Editing an antibody Fv against acylphosphatase

The target is acylphosphatase: MIGSHISIYGEVQGSGFRSWAKEESLKLNLSGWARKASDGSIEIFVQGEQESVNSFISLCWDGPSFAHVDDVLAQDGQHDEGLVGFEIY

The starting Fv, with heavy (H:) and light (L:) chains each numbered sequentially: VH: DVQLVESGGGLVQPGGSLRLSCTVSGITSGKFSVTWVRQAPGKGLEYIGYIDPSGSASYADSVKGRFTISKDTSKNTVYLQMNSLRAEDTAVYYCARGDKKYVDFDLWGQGTLVTVSS VL: DIQMTQSPSTLSASVGDRVTITCQSSQNLGYLNRLSWYQQKPGKAPKLLIYWASSLQSGVPSRFSGSGSGTEFTLTISSLQPDDFATYYCAGGIDSSPFTFGQGTKLEIK

Folding the sequences together gives this model.
């Protein structure tokens, strides 16, 4: 099991990105969280099977229909064994 | 439809300076990243530097102190300022997009040639 | 910093052959296997083939595959086509260090 911290840049806040991320993560059997960042980005953490984490990162380049994604930056994240489901903050 | 186009290459004498540009089209904000990679004639690929969406830059040891990466978000353009040029800096310079930490550069410009010669 | 070592430096093969190129990193690349493979033809920019060691980039033929983890990685072309004669590079990275390219493998027609 692996984790990833993801930053989504573009016209992404106010687009329903965090709710979309929750839906997609659950389809992929991922747990995690999403929040708005003060720099206008969306921060996401996901954890689960490597192929599912990779798929989720790829989907972030598209995002929900009202988002315009300019960049997706992902980095290794430590697995959090206490985290179940997907939280929106 | 994201595209990257490098420009500004040319002939320069050792010790001289040159500024390259990487213009990014098809983006909606100034929050994008660019990596610079060069290739000397007949040689392999070499990482030069990176600028993240916030405008923070990092550099390979071979160019640190001589090269500066900056971004003009109003023009969606990244600059590579090259100073104190050496013959070893002769190369085709590419800009690329992708996450440098995951090494997934899916888009590359066409490259611009810099020749450092007397 | 990470060193990426490719082998062989040059490989001669025929259309239809199965070829394998290897890449070894000086450090473990972590759980996400931050290793990618690029194809480059003369006068052209590199083209991404494989990312995260084994994920096939969109539009790349399925005869290309990647495998490996940790420090050892392979690119395999299952049945070589005329279009596949090119130079191949691996590149790898970790969070704490700049990524680096391997020195390249030139794949030539036999």
């Amino acid at each position: 099991m692996i984790g990833s911290h993801i930053s989504i840049y573009g016209e992404v806040q106010g687009s329903g990105f965090r709710s979309w991320a929750k839906e997609e993560s659950l389809k992929l059997n991922l747990s995690g969280w999403a929040r708005k960042a003060s720099d206008g980005s969306i921060e996401i953490f996901v954890q689960g099977e490597q192929e599912s984490v990779n798929s989720f990162i790829s989907l972030c380049w598209d995002g929900p229909s009202f988002a315009h994604v300019d960049d997706v930056l992902a980095q290794d994240g430590q697995h959090d064994e206490g985290l179940v489901g997907f939280e929106i903050y | 439809d994201v595209q990257l186009v490098e420009s500004g290459g040319g002939l320069v004498q050792p010790g001289g300076s040159l500024r390259l540009s990487c213009t990014v089209s098809g983006i909606t904000s100034g929050k994008f990243s660019v990596t610079w990679v060069r290739q000397a004639p007949g040689k392999g690929l070499e990482y030069i530097g990176y600028i993240d969406p916030s405008g923070s830059a990092s550099y390979a040891d071979s160019v640190k102190g001589r090269f500066t990466i900056s971004k003009d978000t109003s023009k969606n353009t990244v600059y590579l300022q090259m100073n104190s040029l050496r013959a070893e800096d002769t190369a085709v310079y590419y800009c690329a997009r992708g996450d440098k930490k995951y090494v997934d550069f899916d888009l590359w410009g066409q490259g611009t040639l810099v020749t450092v010669s007397s | 910093d990470i060193q990426m070592t490719q082998s062989p430096s040059t490989l001669s093969a025929s259309v239809g052959d199965r070829v394998t190129i290897t890449c070894q990193s000086s450090q473990n690349l972590g759980y996400l296997n931050r290793l990618s493979w690029y194809q480059q033809k003369p006068g052209k920019a590199p083209k991404l083939l494989i990312y995260w060691a084994s994920s096939l980039q969109s539009g790349v033929p399925s005869r290309f595959s990647g495998s490996g983890s940790g420090t050892e990685f392979t690119l395999t072309i299952s049945s070589l086509q005329p279009d596949d004669f090119a130079t191949y590079y691996c590149a790898g990275g970790i969070d704490s260090s700049p990524f680096t390219f391997g020195q390249g493998t030139k794949l030539e027609i036999k």

All structures and binding effects here are computed rather than measured, and may be mistaken.

The first mutant changes H:tyrosine 102 to leucine and L:tyrosine 31 to phenylalanine. Its predicted affinity stays about level with the starting design, which remains the reference. H:Leu102 loses the tyrosine's hydrogen bond to target Ser4 and only grazes Ile57 and Ala74 (unprefixed residues are the target's). L:Phe31 keeps Ile2, adds a backbone hydrogen bond to Gln50, and packs against Asp76, which L:Leu32 releases. Gains and losses may cancel.

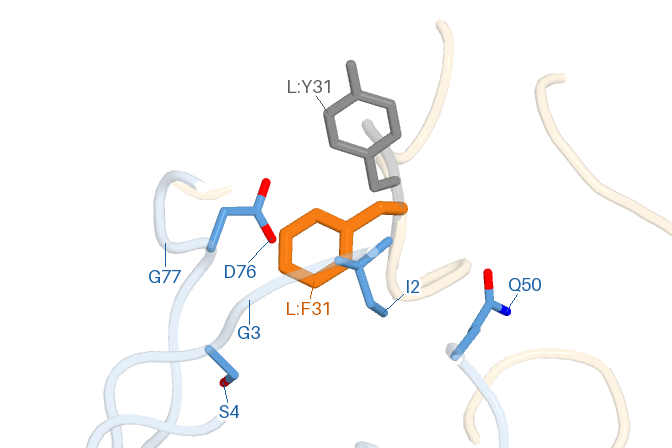
L:tyrosine 31 (gray) to phenylalanine (orange), with target Ile2, Gln50 and Asp76 in blue. Throughout, dashed lines are the polar contacts of just the one model drawn; some don't hold up in repeat predictions, and the text doesn't count them.

Next come H:threonine 28 to leucine, H:arginine 97 to leucine and L:leucine 32 to lysine. According to the prediction, the binder becomes far worse at holding the target. No reliable pose emerges, so we can reason only from the old contacts. H:Thr28, in CDR-H1, hydrogen-bonds to Asp70, which a leucine side chain cannot do. H:Arg97 rests against Trp61, and L:Leu32 against Ile2 and Asp76.

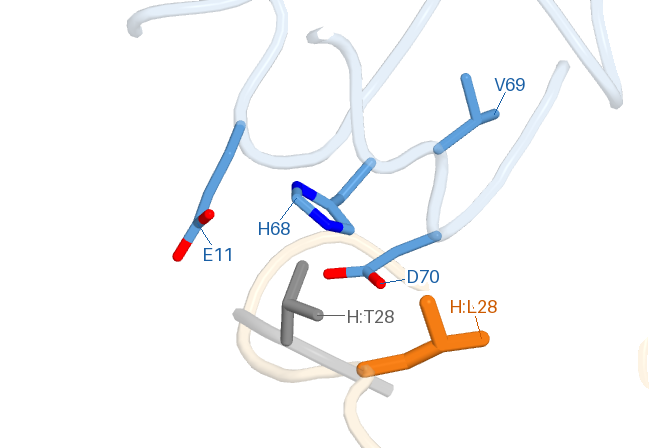
H:threonine 28 to leucine near Glu11, His68 and Asp70, overlaid on the reference pose.

With H:serine 33 to tyrosine and H:proline 53 to asparagine, modelled engagement wanes sharply, leaving no dependable pose. In the reference, H:Ser33 hydrogen-bonds to Asp71, while H:Pro53 in CDR-H2 nestles against Tyr9, Asp71 and Leu73. A rigid aromatic ring or the loss of proline's compact nonpolar surface could disturb this patch.

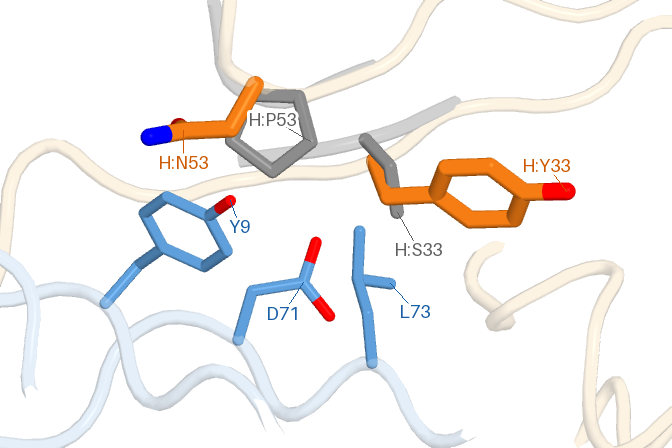
H:serine 33 to tyrosine and H:proline 53 to asparagine by Tyr9, Asp71 and Leu73, overlaid on the reference pose.

Now take H:proline 53 to valine, H:tyrosine 102 to arginine and L:arginine 34 to tyrosine: a probable large impairment. The model cannot place this mutant confidently. Tyrosine cannot reproduce L:Arg34's salt bridge to Asp76, though the altered packing at H:53 and the new charge at H:102 are also suspects.

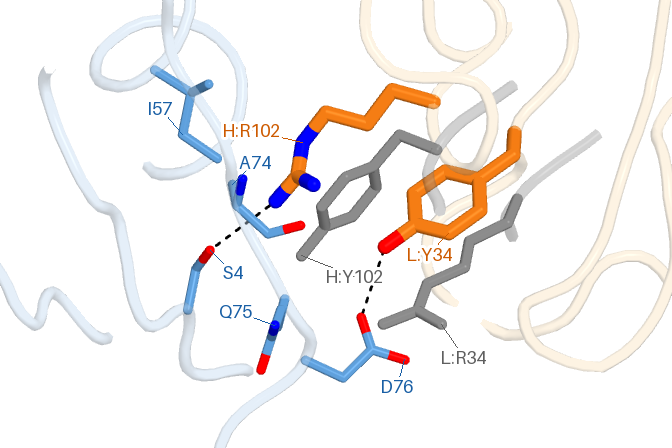
H:tyrosine 102 to arginine and L:arginine 34 to tyrosine near Ser4, Ala74 and Asp76.

The next mutant combines H:threonine 28 to serine, H:tyrosine 50 to isoleucine and H:aspartate 99 to phenylalanine. Its predicted affinity falls steeply, and its pose is uncertain. H:Tyr50 only brushes Leu73, but H:Asp99 in CDR-H3 packs against that residue and hydrogen-bonds to the Ala74 backbone. Phenylalanine brings bulk without a polar group.

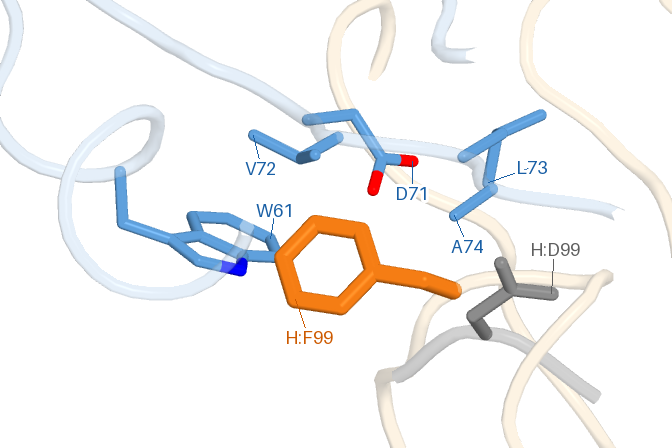
H:aspartate 99 to phenylalanine near Leu73 and Ala74, overlaid on the reference pose.

Pairing H:threonine 28 to serine with L:aspartate 95 to glutamate is predicted to leave the binder's hold about the same. H:Ser28 retains Glu11, His68 and the backbone bond to Asp70, losing only the side-chain bond. This suggests that the previous loss owes more to H:50 or H:99. L:Glu95 reaches the Asp76 backbone but still puts negative charge beside that acid.

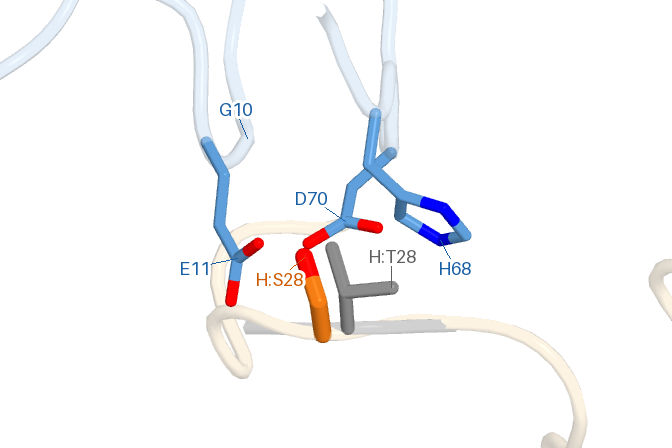
H:threonine 28 to serine beside Glu11, His68 and Asp70.

After H:serine 33 to arginine and L:leucine 32 to tyrosine, computed engagement persists essentially unchanged. H:Arg33 forms a salt bridge with Asp71 and a hydrogen bond to the Val72 backbone, so a long, flexible side chain can fit here. L:Tyr32 keeps the leucine's packing and bonds to the Gly3 backbone. These extra contacts do not explain the flat outcome.

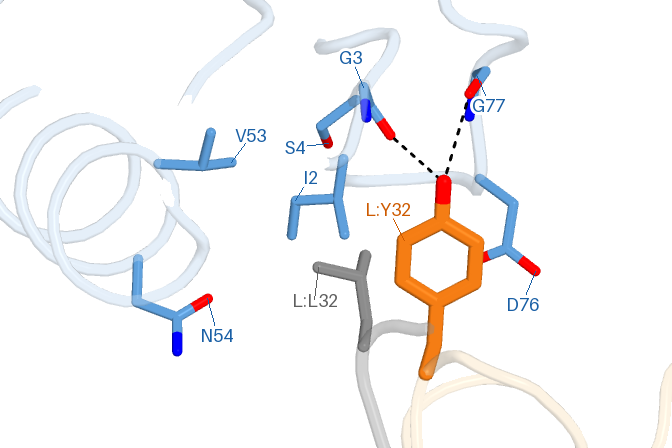
L:leucine 32 to tyrosine near Ile2, Gly3 and Asp76.

Consider H:isoleucine 27 to leucine, H:threonine 28 to aspartate and H:arginine 97 to threonine. A severe impairment is probable, and no convincing pose is found. H:Ile27 and H:Thr28 both contact Asp70, and an aspartate at H:28 would face both that acid and Glu11. Repulsion is plausible, but H:Arg97 also loses its reach to Trp61.

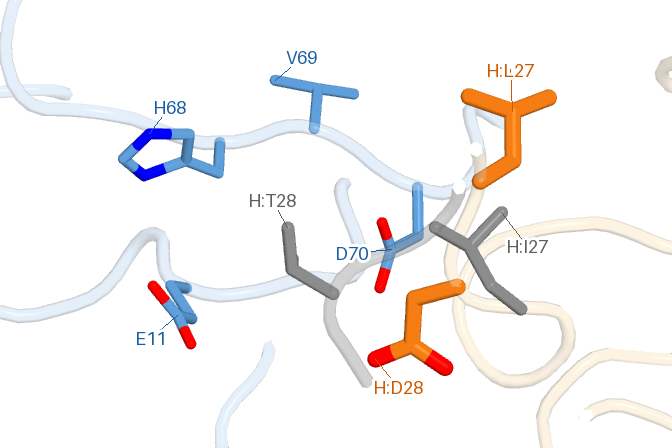
H:isoleucine 27 to leucine and H:threonine 28 to aspartate near Glu11 and Asp70, overlaid on the reference pose.

For H:threonine 28 to asparagine, H:phenylalanine 32 to histidine and H:arginine 97 to lysine, expected affinity drops greatly. Again the pose is unresolved. H:Phe32 hardly meets Asp70 and Asp71, so it may matter more for loop shape. Lysine keeps arginine's charge but lacks the flat guanidinium group that suits a ring like Trp61's.

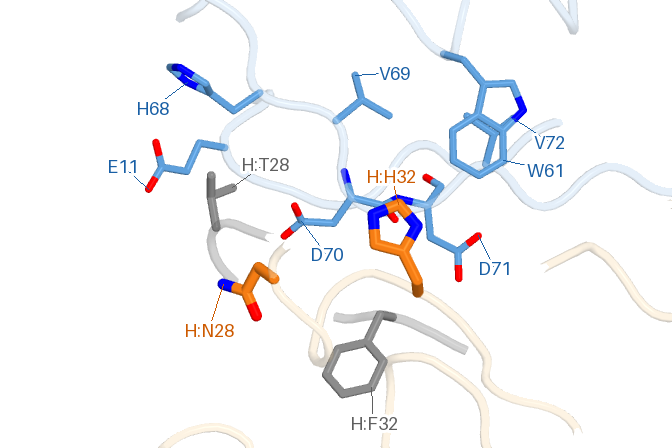
H:threonine 28 to asparagine and H:phenylalanine 32 to histidine near Asp70 and Asp71, overlaid on the reference pose.

Changing H:lysine 101 to proline and L:aspartate 95 to leucine gives a much poorer predicted hold, with no trustworthy pose. Proline removes the hydrogen bond to Gln75 and constrains the CDR-H3 backbone. Leucine removes the like charge near Asp76 but offers it no polar partner.

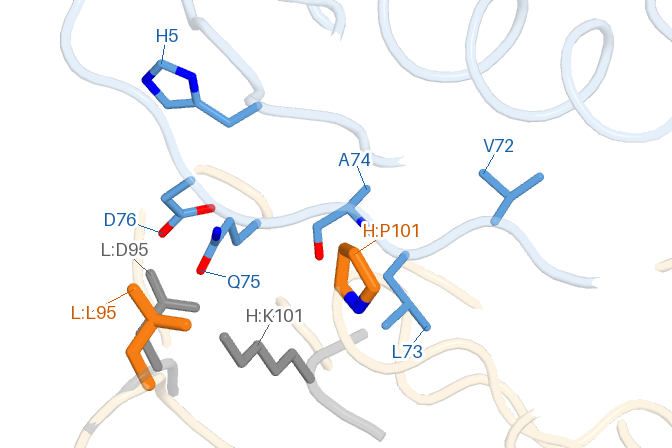
H:lysine 101 to proline and L:aspartate 95 to leucine near Gln75 and Asp76, overlaid on the reference pose.

With H:tyrosine 102 to serine and L:aspartate 95 to asparagine, modelled engagement intensifies greatly, and this mutant becomes the reference. H:Ser102 trades Ser4 and Ala74 for a backbone hydrogen bond to Trp61, while H:Arg97 gains a salt bridge to Asp71. Neutral L:Asn95 packs against Gln75 and bonds to the Asp76 backbone. Glutamate made that bond too, so shedding the charge while staying polar may help. So may a resettled CDR-H3; the edits are not tested separately.

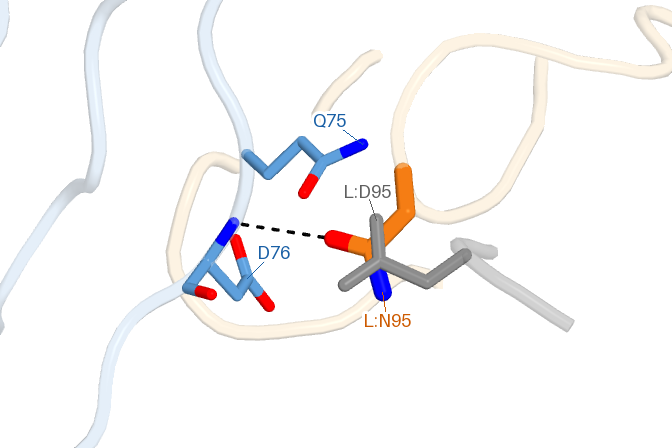
L:aspartate 95 to asparagine beside Gln75 and Asp76.

On this new reference come H:tyrosine 50 to serine and H:arginine 97 to asparagine, a probable major impairment. No pose is credible. H:Arg97 now ties together the Asp70 backbone and the Asp71 carboxylate, and asparagine is shorter and uncharged. Losing H:Tyr50 may also matter, despite its faint contact with Leu73.

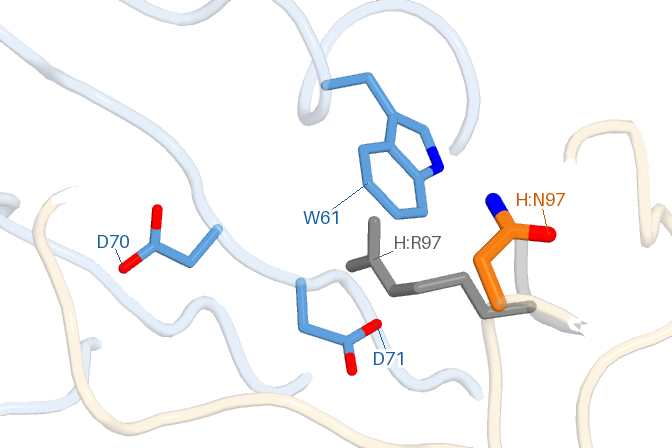
H:arginine 97 to asparagine near Trp61, Asp70 and Asp71, overlaid on the reference pose.

Another mutant carries H:serine 33 to histidine, L:asparagine 33 to serine and L:tryptophan 52 to serine. Its computed affinity decreases sharply, and its placement is unclear. L:Asn33 merely skims Gln50, but L:Trp52 covers Asn54 and Ile57 on a target helix, a surface serine cannot span. Histidine, like tyrosine earlier, also puts a ring beside Asp71.

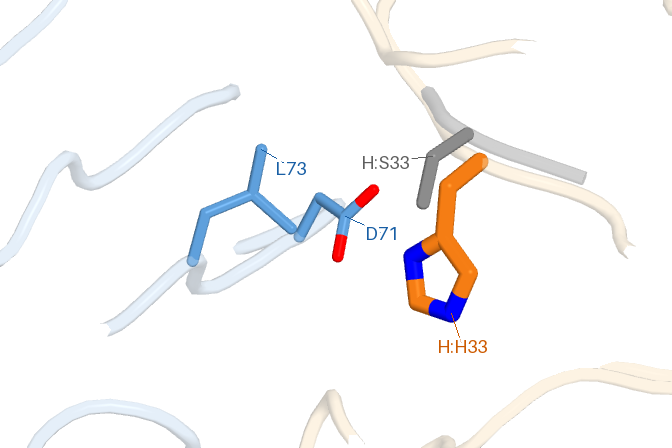
H:serine 33 to histidine beside Asp71 and Leu73.

The edits H:aspartate 99 to glutamate, L:tyrosine 31 to leucine and L:serine 96 to tyrosine are predicted to improve the binder's hold, and all enter the reference. H:99, which by now only grazes Trp61, keeps that touch, and L:31 retains Ile2 and its backbone bond to Asp76. Where serine had no steady contact, L:Tyr96 packs against Leu73 and Ala74 and hydrogen-bonds to the Ala74 backbone. That is the likeliest source of the gain, although L:Asn95 loses its contacts.

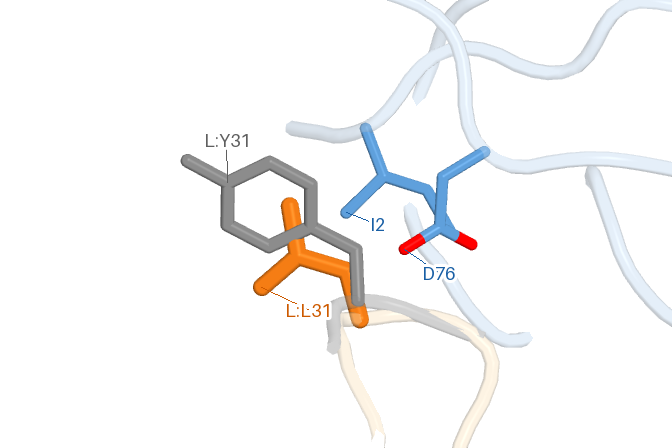
L:tyrosine 31 to leucine beside Ile2 and Asp76.

With H:glycine 55 to serine, H:glycine 98 to alanine and H:aspartate 106 to serine, predicted engagement strengthens, and these edits are kept. Alanine's methyl group packs against Trp61, which glycine scarcely reached. H:55 and H:106 make no steady target contact before or after, so any contribution from them is presumably indirect.

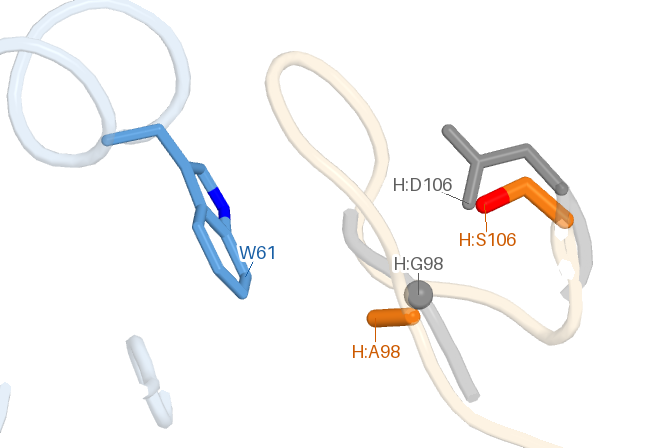
H:glycine 98 to alanine and H:aspartate 106 to serine, with target Trp61.

This mutant is the best overall, predicted to bind far better than the start, with moderate confidence in its interface: VH: DVQLVESGGGLVQPGGSLRLSCTVSGITSGKFSVTWVRQAPGKGLEYIGYIDPSSSASYADSVKGRFTISKDTSKNTVYLQMNSLRAEDTAVYYCARAEKKSVDFSLWGQGTLVTVSS VL: DIQMTQSPSTLSASVGDRVTITCQSSQNLGLLNRLSWYQQKPGKAPKLLIYWASSLQSGVPSRFSGSGSGTEFTLTISSLQPDDFATYYCAGGINYSPFTFGQGTKLEIK

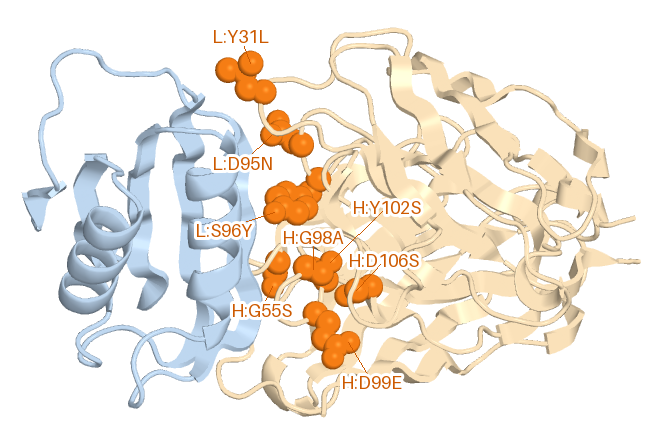
The final complex, with the target pale blue, the binder pale orange and changed side chains as orange spheres.

For this target, the predictions favor hydrogen-bond donors and positive charge along the strand at Asp70 and Asp71: H:Thr28, H:Ser29, H:Ser33 and H:Arg97. They favor small residues by Trp61, namely H:Ala98 and the backbone-bonded H:Ser102, with H:Lys101 pairing with Asp62. Nonpolar or aromatic side chains suit the other patches: H:Pro53 on Tyr9 and Leu73, L:Tyr96 on Leu73, L:Leu31 on Ile2, and L:Trp52 on Asn54 and Ile57. Near Asp76, they favor a neutral polar residue at L:95.

Avoid acids facing the target's aspartates, rings at H:33, and replacing H:Arg97, H:Pro53, H:Tyr50 or L:Trp52. These cautions are inferences, since every mutant carries several edits.